A methionine at the very end of the target was the most distinctive residue of this site, a flexible, greasy side chain with all the antibody's heavy-chain binding loops gathered around it. Our target was a DUF1292 domain-containing protein from Chitinophaga, and our binder was an antibody Fv. All structures and binding effects here were predicted by computer, with nothing measured at the bench.

The target sequence: MQRKTIYINYNGENTQVDVEDTGTERSFLVYIAGDEGHLNISVKTDSEGNENWYEGEQATPRAKEIGELIELATM

The starting antibody: VH: EVQLVQSGAEVKEPGSSVKVSCKASGGTFSNLAISWVRQAPGQGLEWMGVILVSKGITNYAQKFQGRVTITADESTTTVYMELSSLRSDDTALYYCARINRVEDDDDYAFAIFDPWGQGTLVTVSS VL: AIRMTQSPSSLSASVGDRVTITCRASQSVLSYLNWYQQKPGKAPKVLIYGASSLQSGVPSRFSGSGSGTDFTLTISRLQPEDFATYYCQQTLTVPPSFGGGTKVEIK

Predicted structure:
């Protein structure tokens, strides 16, 4: 497993993101400032070709916001 | 090979809006990430926002949130920046720039702004 | 946003001088630091990326060093064409903030 670290500005805080390359799905460990542990963020493509961002198994507005910051950081 | 050509200079009244175009050629338009950066006379560079064309994802500097909108038109390979509620301190040279990724000797990738458009002077009369 | 502070804001030097410009970040940007040169009437052009990597086509008298919060651009032998304003830029996070610039004037 290759790990890469990127950084995003989430809620005004410099936030570490570890990229997990599992080969089939883009997933990320997001370390929210002030929180213990991490969020599991992933992106999946649906049958219409749309990308949807998940925190764990749930597509949430927070996951979408974090996902957009990740896309900008990796552009 | 990517080139960015911007629309011409504009003179605007306070309270109005301006929409500056940035036409891209070379490369694949949908793969572009385009930032807008302005520079007031005699001042430094100020980042305004970015668009990731393929996904329509935008991000704006806090100072401009609510006044700036960046859009892309695939059919004309043109990115637009619109700034509303203009005031005299919005007088500046407005640049578009492509965010490109380059690798160092150790194969780490870094984002740079290259190329830049030629700049568009927007003057807000007082 | 990460604030970038350049110093000095301006300097004067003679052709042949060694010139040093510094950039300090309000928090670590690791090595995600670029240097740009801007001549009057022109768009900025990248000189250095990743703190120390020289962009293709840039003369070897330009060099960059540093990591974390403190960075330096050095011109080892100033030439007449180096009259310009220089900007640092962090690219660790969005917004990718610029320093305030350093104007280099040739005596």
């Amino acid at each position: 497993m290759q790990r890469k670290t990127i950084y995003i500005n989430y809620n005004g805080e410099n936030t570490q993101v570890d990229v997990e390359d599992t080969g089939t799905e883009r997933s990320f460990l997001v370390y929210i400032a002030g929180d213990e542990g991490h969020l599991n963020i992933s992106v999946k493509t649906d049958s219409e070709g749309n990308e949807n961002w998940y925190e764990g198994e749930q597509a949430t507005p927070r996951a979408k916001e974090i996902g957009e910051l990740i896309e900008l950081a990796t552009m | 090979e990517v080139q960015l050509v911007q629309s011409g200079a504009e003179v605007k009244e306070p309270g109005s809006s301006v929409k500056v175009s940035c036409k891209a050629s070379g490369g694949t338009f949908s793969n572009l990430a385009i930032s807008w950066v302005r520079q007031a006379p005699g001042q430094g560079l100020e980042w305004m926002g970015v668009i990731l064309v393929s996904k329509g994802i935008t991000n704006y500097a806090q100072k401009f949130q609510g006044r700036v909108t960046i859009t892309a038109d695939e059919s004309t390979t043109t990115v637009y920046m619109e700034l509303s509620s203009l005031r005299s301190d919005d007088t500046a040279l407005y640049y578009c720039a492509r965010i490109n990724r380059v690798e160092d000797d150790d194969d780490y990738a870094f984002a740079i702004f290259d190329p830049w458009g030629q700049g568009t002077l927007v003057t807000v009369s007082s | 946003a990460i604030r970038m502070t350049q110093s000095p804001s301006s300097l004067s030097a003679s052709v042949g001088d060694r010139v040093t410009i510094t950039c300090r970040a309000s928090q670590s940007v690791l090595s995600y630091l670029n240097w740009y040169q801007q001549k009057p009437g022109k768009a900025p052009k990248v000189l250095i990326y990743g703190a120390s990597s020289l962009q293709s086509g840039v003369p070897s008298r330009f060099s960059g060093s540093g990591s974390g919060t403190d960075f330096t651009l050095t011109i080892s032998r100033l030439q007449p064409e180096d009259f310009a304003t220089y900007y640092c830029q962090q690219t660790l996070t969005v917004p990718p903030s610029f320093g305030g610039g350093t104007k280099v004037e040739i005596k």

Numbering ran sequentially along each chain, without an antibody numbering scheme. At the start, heavy-chain A33, L52, I99 and R101 surrounded that methionine, target M75. Heavy-chain I57 lay along the preceding helix, against target E68, E71 and L72, while light-chain L30, L92 and T93 met target Y7 on a strand.

## Trial 1: Heavy-chain 111

With heavy-chain A111D, predicted binding was stronger, and this became the working design. The alanine had made no lasting contact, whereas the aspartate just grazed target M75. Heavy-chain R101 meanwhile stopped packing against that methionine. A longer reach may have helped, but so faint a touch explained little.

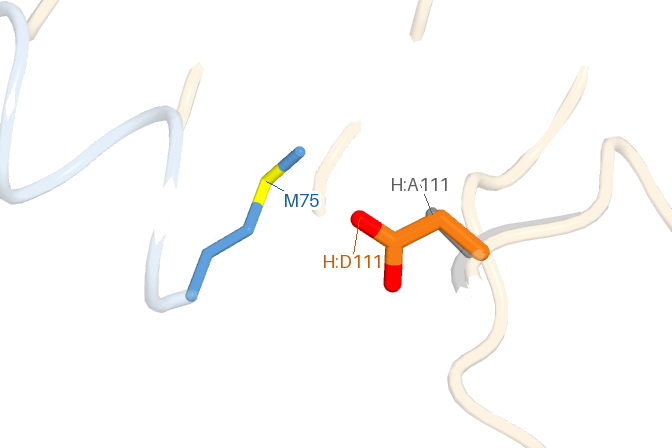
Heavy-chain A111D beside target M75, with the old side chain in gray, the new one in orange and the target residue in blue. These views use one predicted model apiece and draw its polar contacts as dashes; the discussion ignores those that don't recur across predictions.

## Trial 2: Heavy-chain 106, light-chain 30

Heavy-chain D106F with light-chain L30F left the ranking about level, and neither was kept. Heavy-chain position 106 stayed off the target with either residue. The light-chain phenylalanine rested against target Y7 as the leucine had, suggesting that either hydrophobic side chain could serve there.

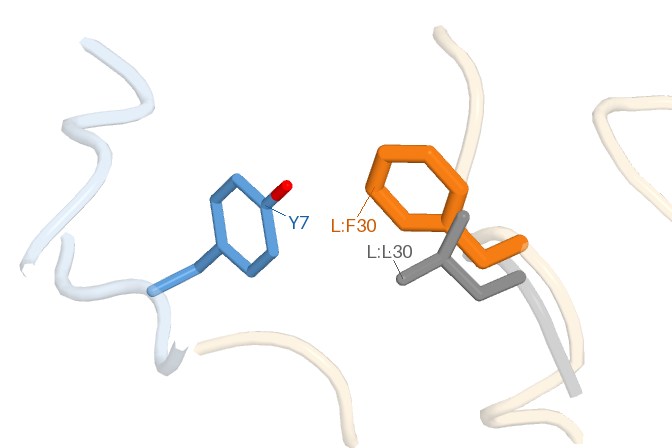
Light-chain L30F next to target Y7.

## Trial 3: Heavy-chain 55 and 99

Heavy-chain K55H and I99F together ranked far lower and were dropped. The lysine had formed salt bridges with target E51 and E71, despite the like charge of target R26 nearby, and the isoleucine had pressed against target M75. The variant could not be placed reliably. A mostly neutral histidine might have lost the bridges, or the ring might have crowded the methionine.

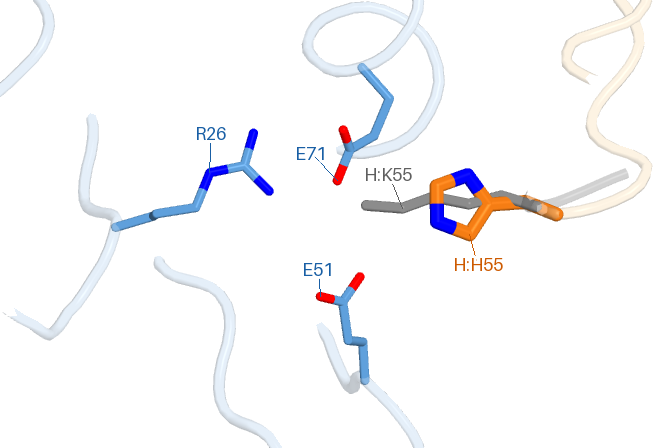
Heavy-chain K55H, laid onto the earlier design's pose, with target R26, E51 and E71.

## Trial 4: Light-chain 95

Predicted affinity decreased with light-chain P95D, so the working design stood. Like the proline, the aspartate lay against target N9, and it added a hydrogen bond to that residue. Light-chain V94 also gained contact with target L72 and A73. These gains did not explain the decline; perhaps losing proline's rigidity, or partly burying a charge, cost more than they returned.

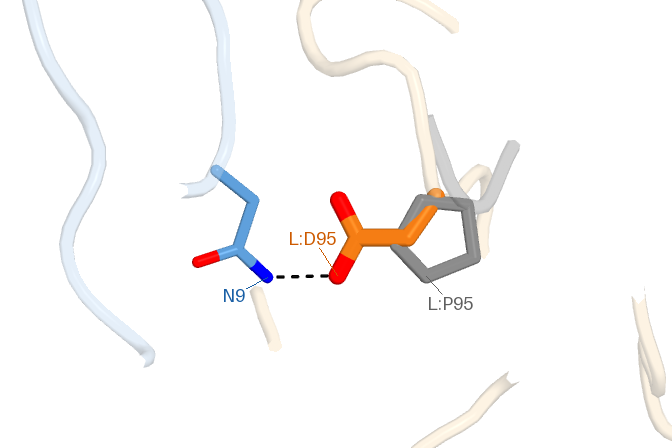
Light-chain P95D beside target N9.

## Trial 5: Heavy-chain 107

Heavy-chain D107G made the modelled interaction much weaker and was set aside. The aspartate had no consistent target contact, and the variant gave no trustworthy pose, so contacts offered no explanation. Glycine frees the backbone, which may have unsettled this version of the long CDR-H3 loop.

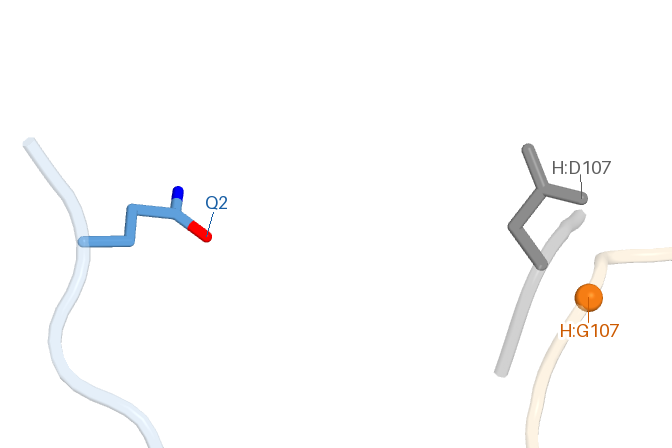
Heavy-chain D107G shown with target Q2.

## Trial 6: Heavy-chain 111, light-chain 95

When heavy-chain D111F came with light-chain P95D, predicted affinity increased, and both entered the working design. The phenylalanine packed against target M75, which the aspartate had only brushed. Light-chain D95 again hydrogen-bonded to target N9, and light-chain V94 again reached target L72 and A73, while heavy-chain R101 lost a hydrogen bond to the backbone of target A73.

Think back to trial 4, which differed only in lacking the phenylalanine. That comparison credited the ring, probably because an aromatic face suits methionine's polarizable, sulfur-containing side chain.

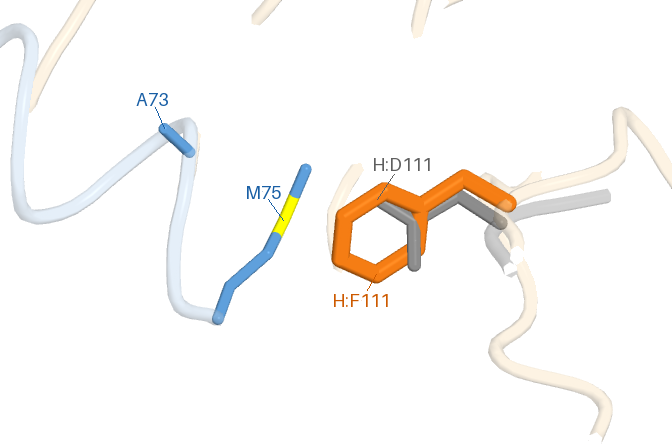
Heavy-chain D111F with target A73 and M75.

## Trial 7: Heavy-chain 50, light-chain 94

Predicted binding was far weaker with heavy-chain V50D and light-chain V94P, and both were discarded. Each valine had touched target L72, the light-chain one also meeting target A73. No dependable pose emerged. A charge beside leucine, or a proline constraining the loop, could have spoiled this nonpolar patch.

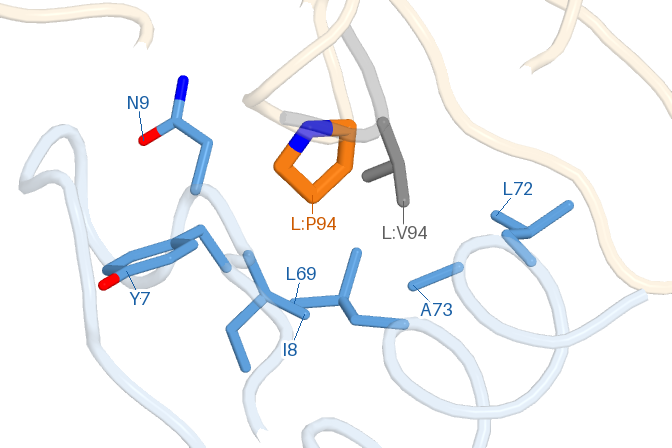
Light-chain V94P, laid onto the earlier design's pose, among target residues including Y7, N9, L72 and A73.

## Trial 8: Heavy-chain 59 and 111, light-chain 32

The combination of heavy-chain N59L and F111Y with light-chain Y32L ranked much lower and was not kept. Heavy-chain L59 retained the asparagine's contact with target L72 and added target L69. The new tyrosine still lay against target M75 and now hydrogen-bonded to its backbone, while light-chain position 32 remained out of steady contact.

Elsewhere, however, heavy-chain L52 lost target M75, and light-chain T93 lost target Y7 and I8. Local gains may have come at the expense of the overall fit, though no single change could be blamed.

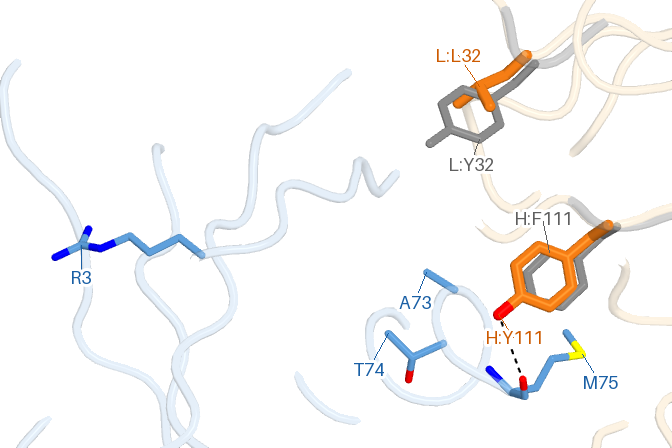
Heavy-chain F111Y and light-chain Y32L with target R3, A73, T74 and M75.

## Trial 9: Heavy-chain 99

Heavy-chain I99R sharply decreased predicted affinity, so isoleucine stayed. The arginine traded packing against target M75 for hydrogen bonds to the backbone of target L72 and M75. Heavy-chain L52 gained target L72, but heavy-chain A33 and V50 lost target M75 and L72 respectively, and light-chain T93 left target Y7. A long, charged side chain apparently fitted poorly in these hydrophobic surroundings.

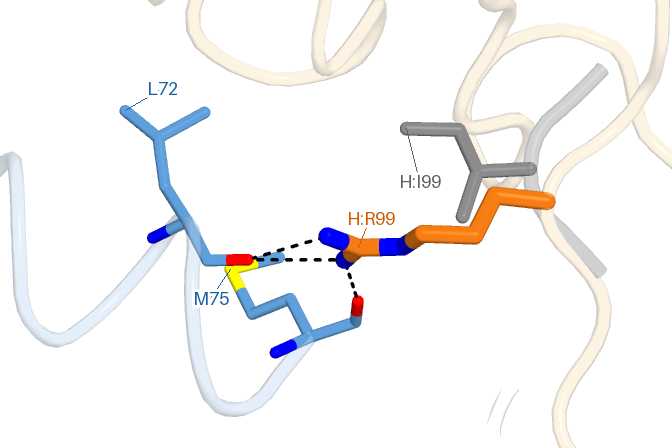
Heavy-chain I99R beside target L72 and M75.

## Trial 10: Heavy-chain 29

With heavy-chain F29S, predicted binding was essentially unchanged, and the working design remained as it was. Neither the large ring nor the small polar serine engaged the target, consistent with a CDR-H1 position outside the interface.

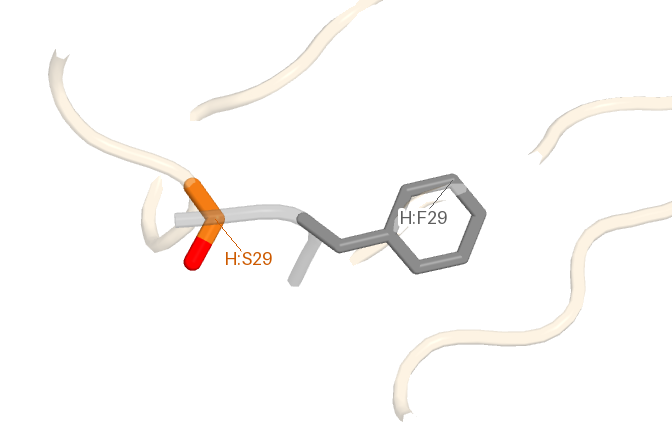
Heavy-chain F29S, with no target residue near enough to draw.

## Trial 11: Heavy-chain 58, light-chain 32

Heavy-chain T58Y plus light-chain Y32Q ranked far lower and went no further. Threonine and tyrosine alike only skimmed target L72 from the heavy-chain position, and neither light-chain residue held a target contact. The contacts left this drop unexplained. Light-chain Y32 had also been replaced in trial 8, hinting at a supporting role, but neither trial isolated it.

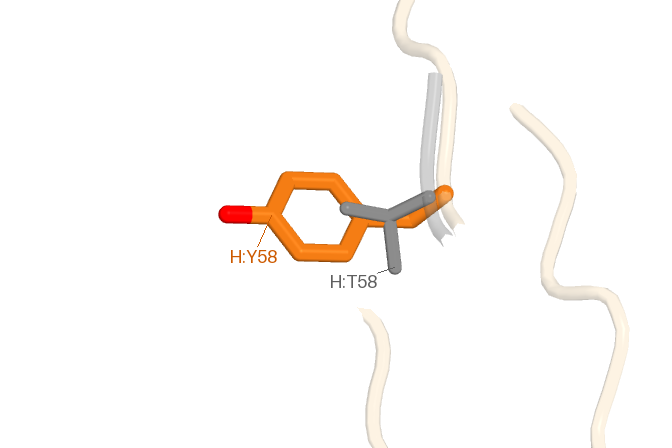
Heavy-chain T58Y, with no target residue within drawing range.

## Trial 12: Heavy-chain 99, 108 and 110

After heavy-chain I99V, Y108V and F110Y, the modelled interaction was about as strong as before, and none was adopted. Valine preserved the isoleucine's packing against target M75, while the other two positions had no stable contact before or after. Unlike arginine, a compact, branched hydrophobic residue seemed an acceptable substitute.

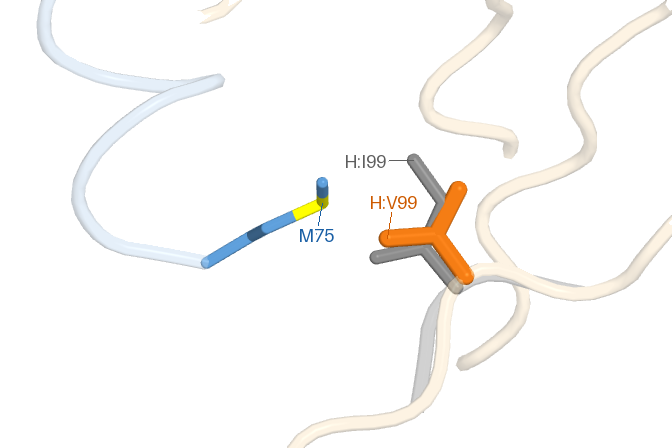
Heavy-chain I99V next to target M75.

## Trial 13: Heavy-chain 107 and 108, light-chain 93

Heavy-chain D107W and Y108V, together with light-chain T93M, gave weaker predicted binding and were dropped. From previously unengaged positions, the tryptophan settled against target M1 and the valine grazed it. The light-chain methionine met target N9 and N14 instead of the threonine's partners, target Y7 and I8. Giving up those strand contacts may have outweighed the new ones.

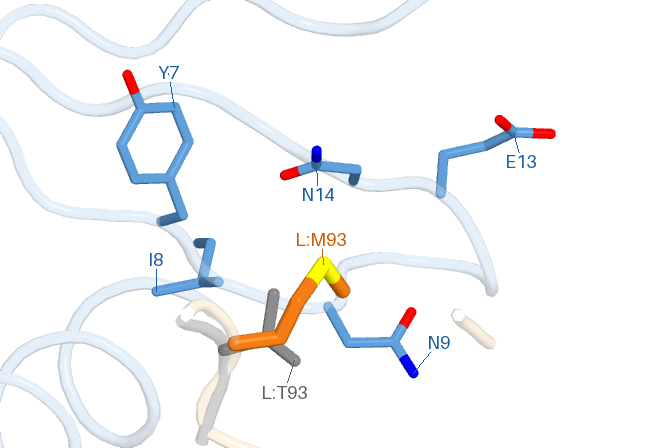
Light-chain T93M with target Y7, I8, N9, E13 and N14.

## Trial 14: Heavy-chain 102 and 107, light-chain 96

With heavy-chain V102I and D107G and light-chain P96T, the modelled interaction got stronger, and all three joined the working design. The glycine lightly touched target K4, where the aspartate had held no contact, and the other two positions stayed off the target. Heavy-chain L52 lost target M75, and light-chain V94 lost target A73.

Those contacts hardly accounted for a gain, which may have come from loop shape. Recall that the same glycine, alone in an earlier design, had ranked far lower: its effect apparently depended on the surrounding sequence.

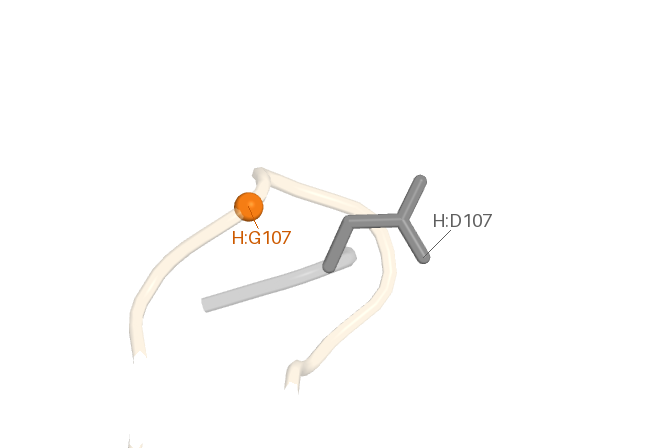
Heavy-chain D107G, with the old binder laid onto the new pose and no target residue close enough to draw.

## Trial 15: Heavy-chain 101 and 111

Predicted affinity decreased steeply with heavy-chain R101A and F111L, and neither was retained. The arginine had hydrogen-bonded to the backbone of target M75, which alanine's side chain could not do, and leucine only brushed the methionine where phenylalanine had packed. Heavy-chain L52 regained target M75 and light-chain V94 regained target A73, while light-chain T93 lost target I8. Both changes plausibly loosened the hold on the target's end.

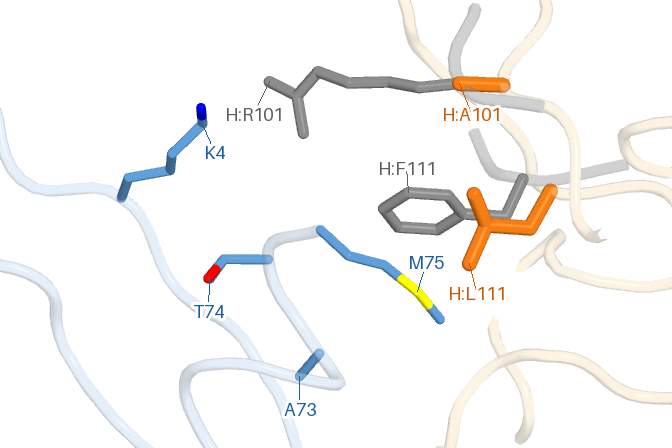
Heavy-chain F111L and R101A with target K4, A73, T74 and M75.

## Trial 16: Heavy-chain 99, light-chain 92 and 94

Heavy-chain I99Y with light-chain L92Y and V94I ranked much lower, leaving the working design in place. The original residues had rested against target M75, Y7 and L72, respectively. Every replacement was larger, so crowding was plausible, but the variant's placement was too uncertain to tell.

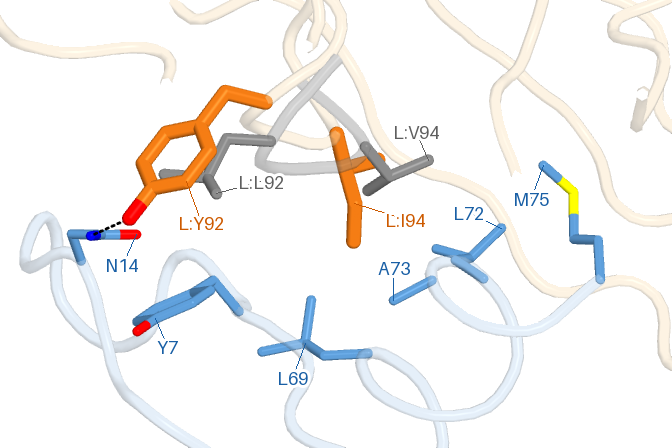
Light-chain L92Y and V94I among target residues including Y7, L72 and M75.

## Trial 17: Heavy-chain 33 and 50

Heavy-chain A33I and V50M made predicted binding far weaker and were discarded. The alanine had sat against target M75, and the valine had made glancing contact with target L72. Again there was no reliable pose to inspect, though there may have been too little room for the added bulk.

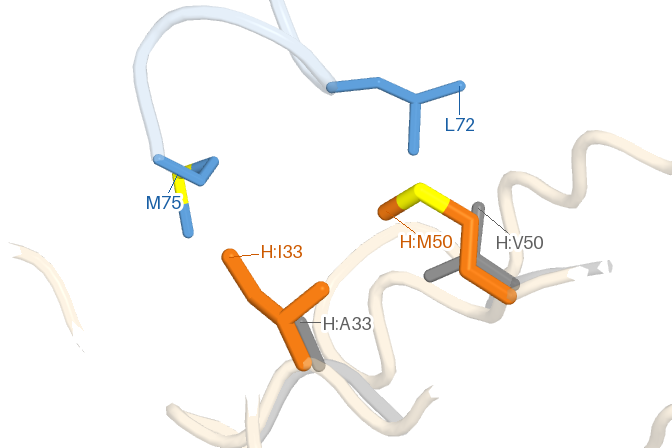
Heavy-chain A33I and V50M with target L72 and M75.

## Trial 18: Heavy-chain 101

The modelled interaction got much weaker with heavy-chain R101F, so arginine stayed. The phenylalanine removed a positive charge near target K4, but it lost the hydrogen bond to the backbone of target M75 and scarcely reached that residue. Heavy-chain L52 regained the methionine without rescuing the result. The arginine's polar contact seemed worth more than any repulsion it brought.

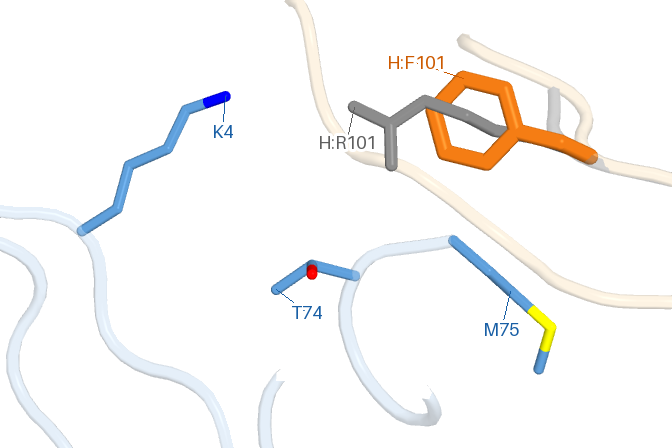
Heavy-chain R101F beside target K4, T74 and M75.

## The final design and what the predictions favored

The best design came from trial 14 and ranked far higher than the start. It carried heavy-chain V102I, D107G and A111F with light-chain P95D and P96T, and its interface was confidently predicted.

The final antibody: VH: EVQLVQSGAEVKEPGSSVKVSCKASGGTFSNLAISWVRQAPGQGLEWMGVILVSKGITNYAQKFQGRVTITADESTTTVYMELSSLRSDDTALYYCARINRIEDDDGYAFFIFDPWGQGTLVTVSS VL: AIRMTQSPSSLSASVGDRVTITCRASQSVLSYLNWYQQKPGKAPKVLIYGASSLQSGVPSRFSGSGSGTDFTLTISRLQPEDFATYYCQQTLTVDTSFGGGTKVEIK

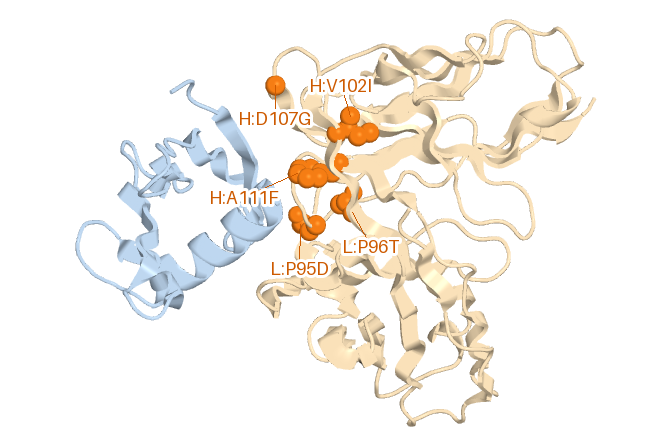
The whole final complex, with the target in pale blue, the binder in pale orange and side chains that differ from the start as orange spheres.

So what did this target want? Around target M75, the predictions favored a small residue at heavy-chain 33, a compact, branched hydrophobic one at heavy-chain 99, phenylalanine at heavy-chain 111, and arginine at heavy-chain 101 to hold the backbone.

Along the helix, they favored keeping heavy-chain K55's positive charge between target E51 and E71, with nonpolar heavy-chain L52 and I57 and light-chain V94 covering the surface around target E71 and L72. On the strand side, the best design had hydrophobic light-chain L30 and L92 against target Y7, short light-chain T93 against target Y7 and I8, and polar light-chain Q27 and D95 bonded to target N14 and N9, although that aspartate had not helped alone.

The predictions argued against arginine at heavy-chain 99 and against removing it from heavy-chain 101. Less certainly, since those changes came in groups, they disfavored rings at heavy-chain 99, bulk at heavy-chain 33, bulk or charge at heavy-chain 50, and replacing light-chain Y32. Above all, they favored preserving the close fit around the terminal methionine over adding hydrogen bonds at its expense.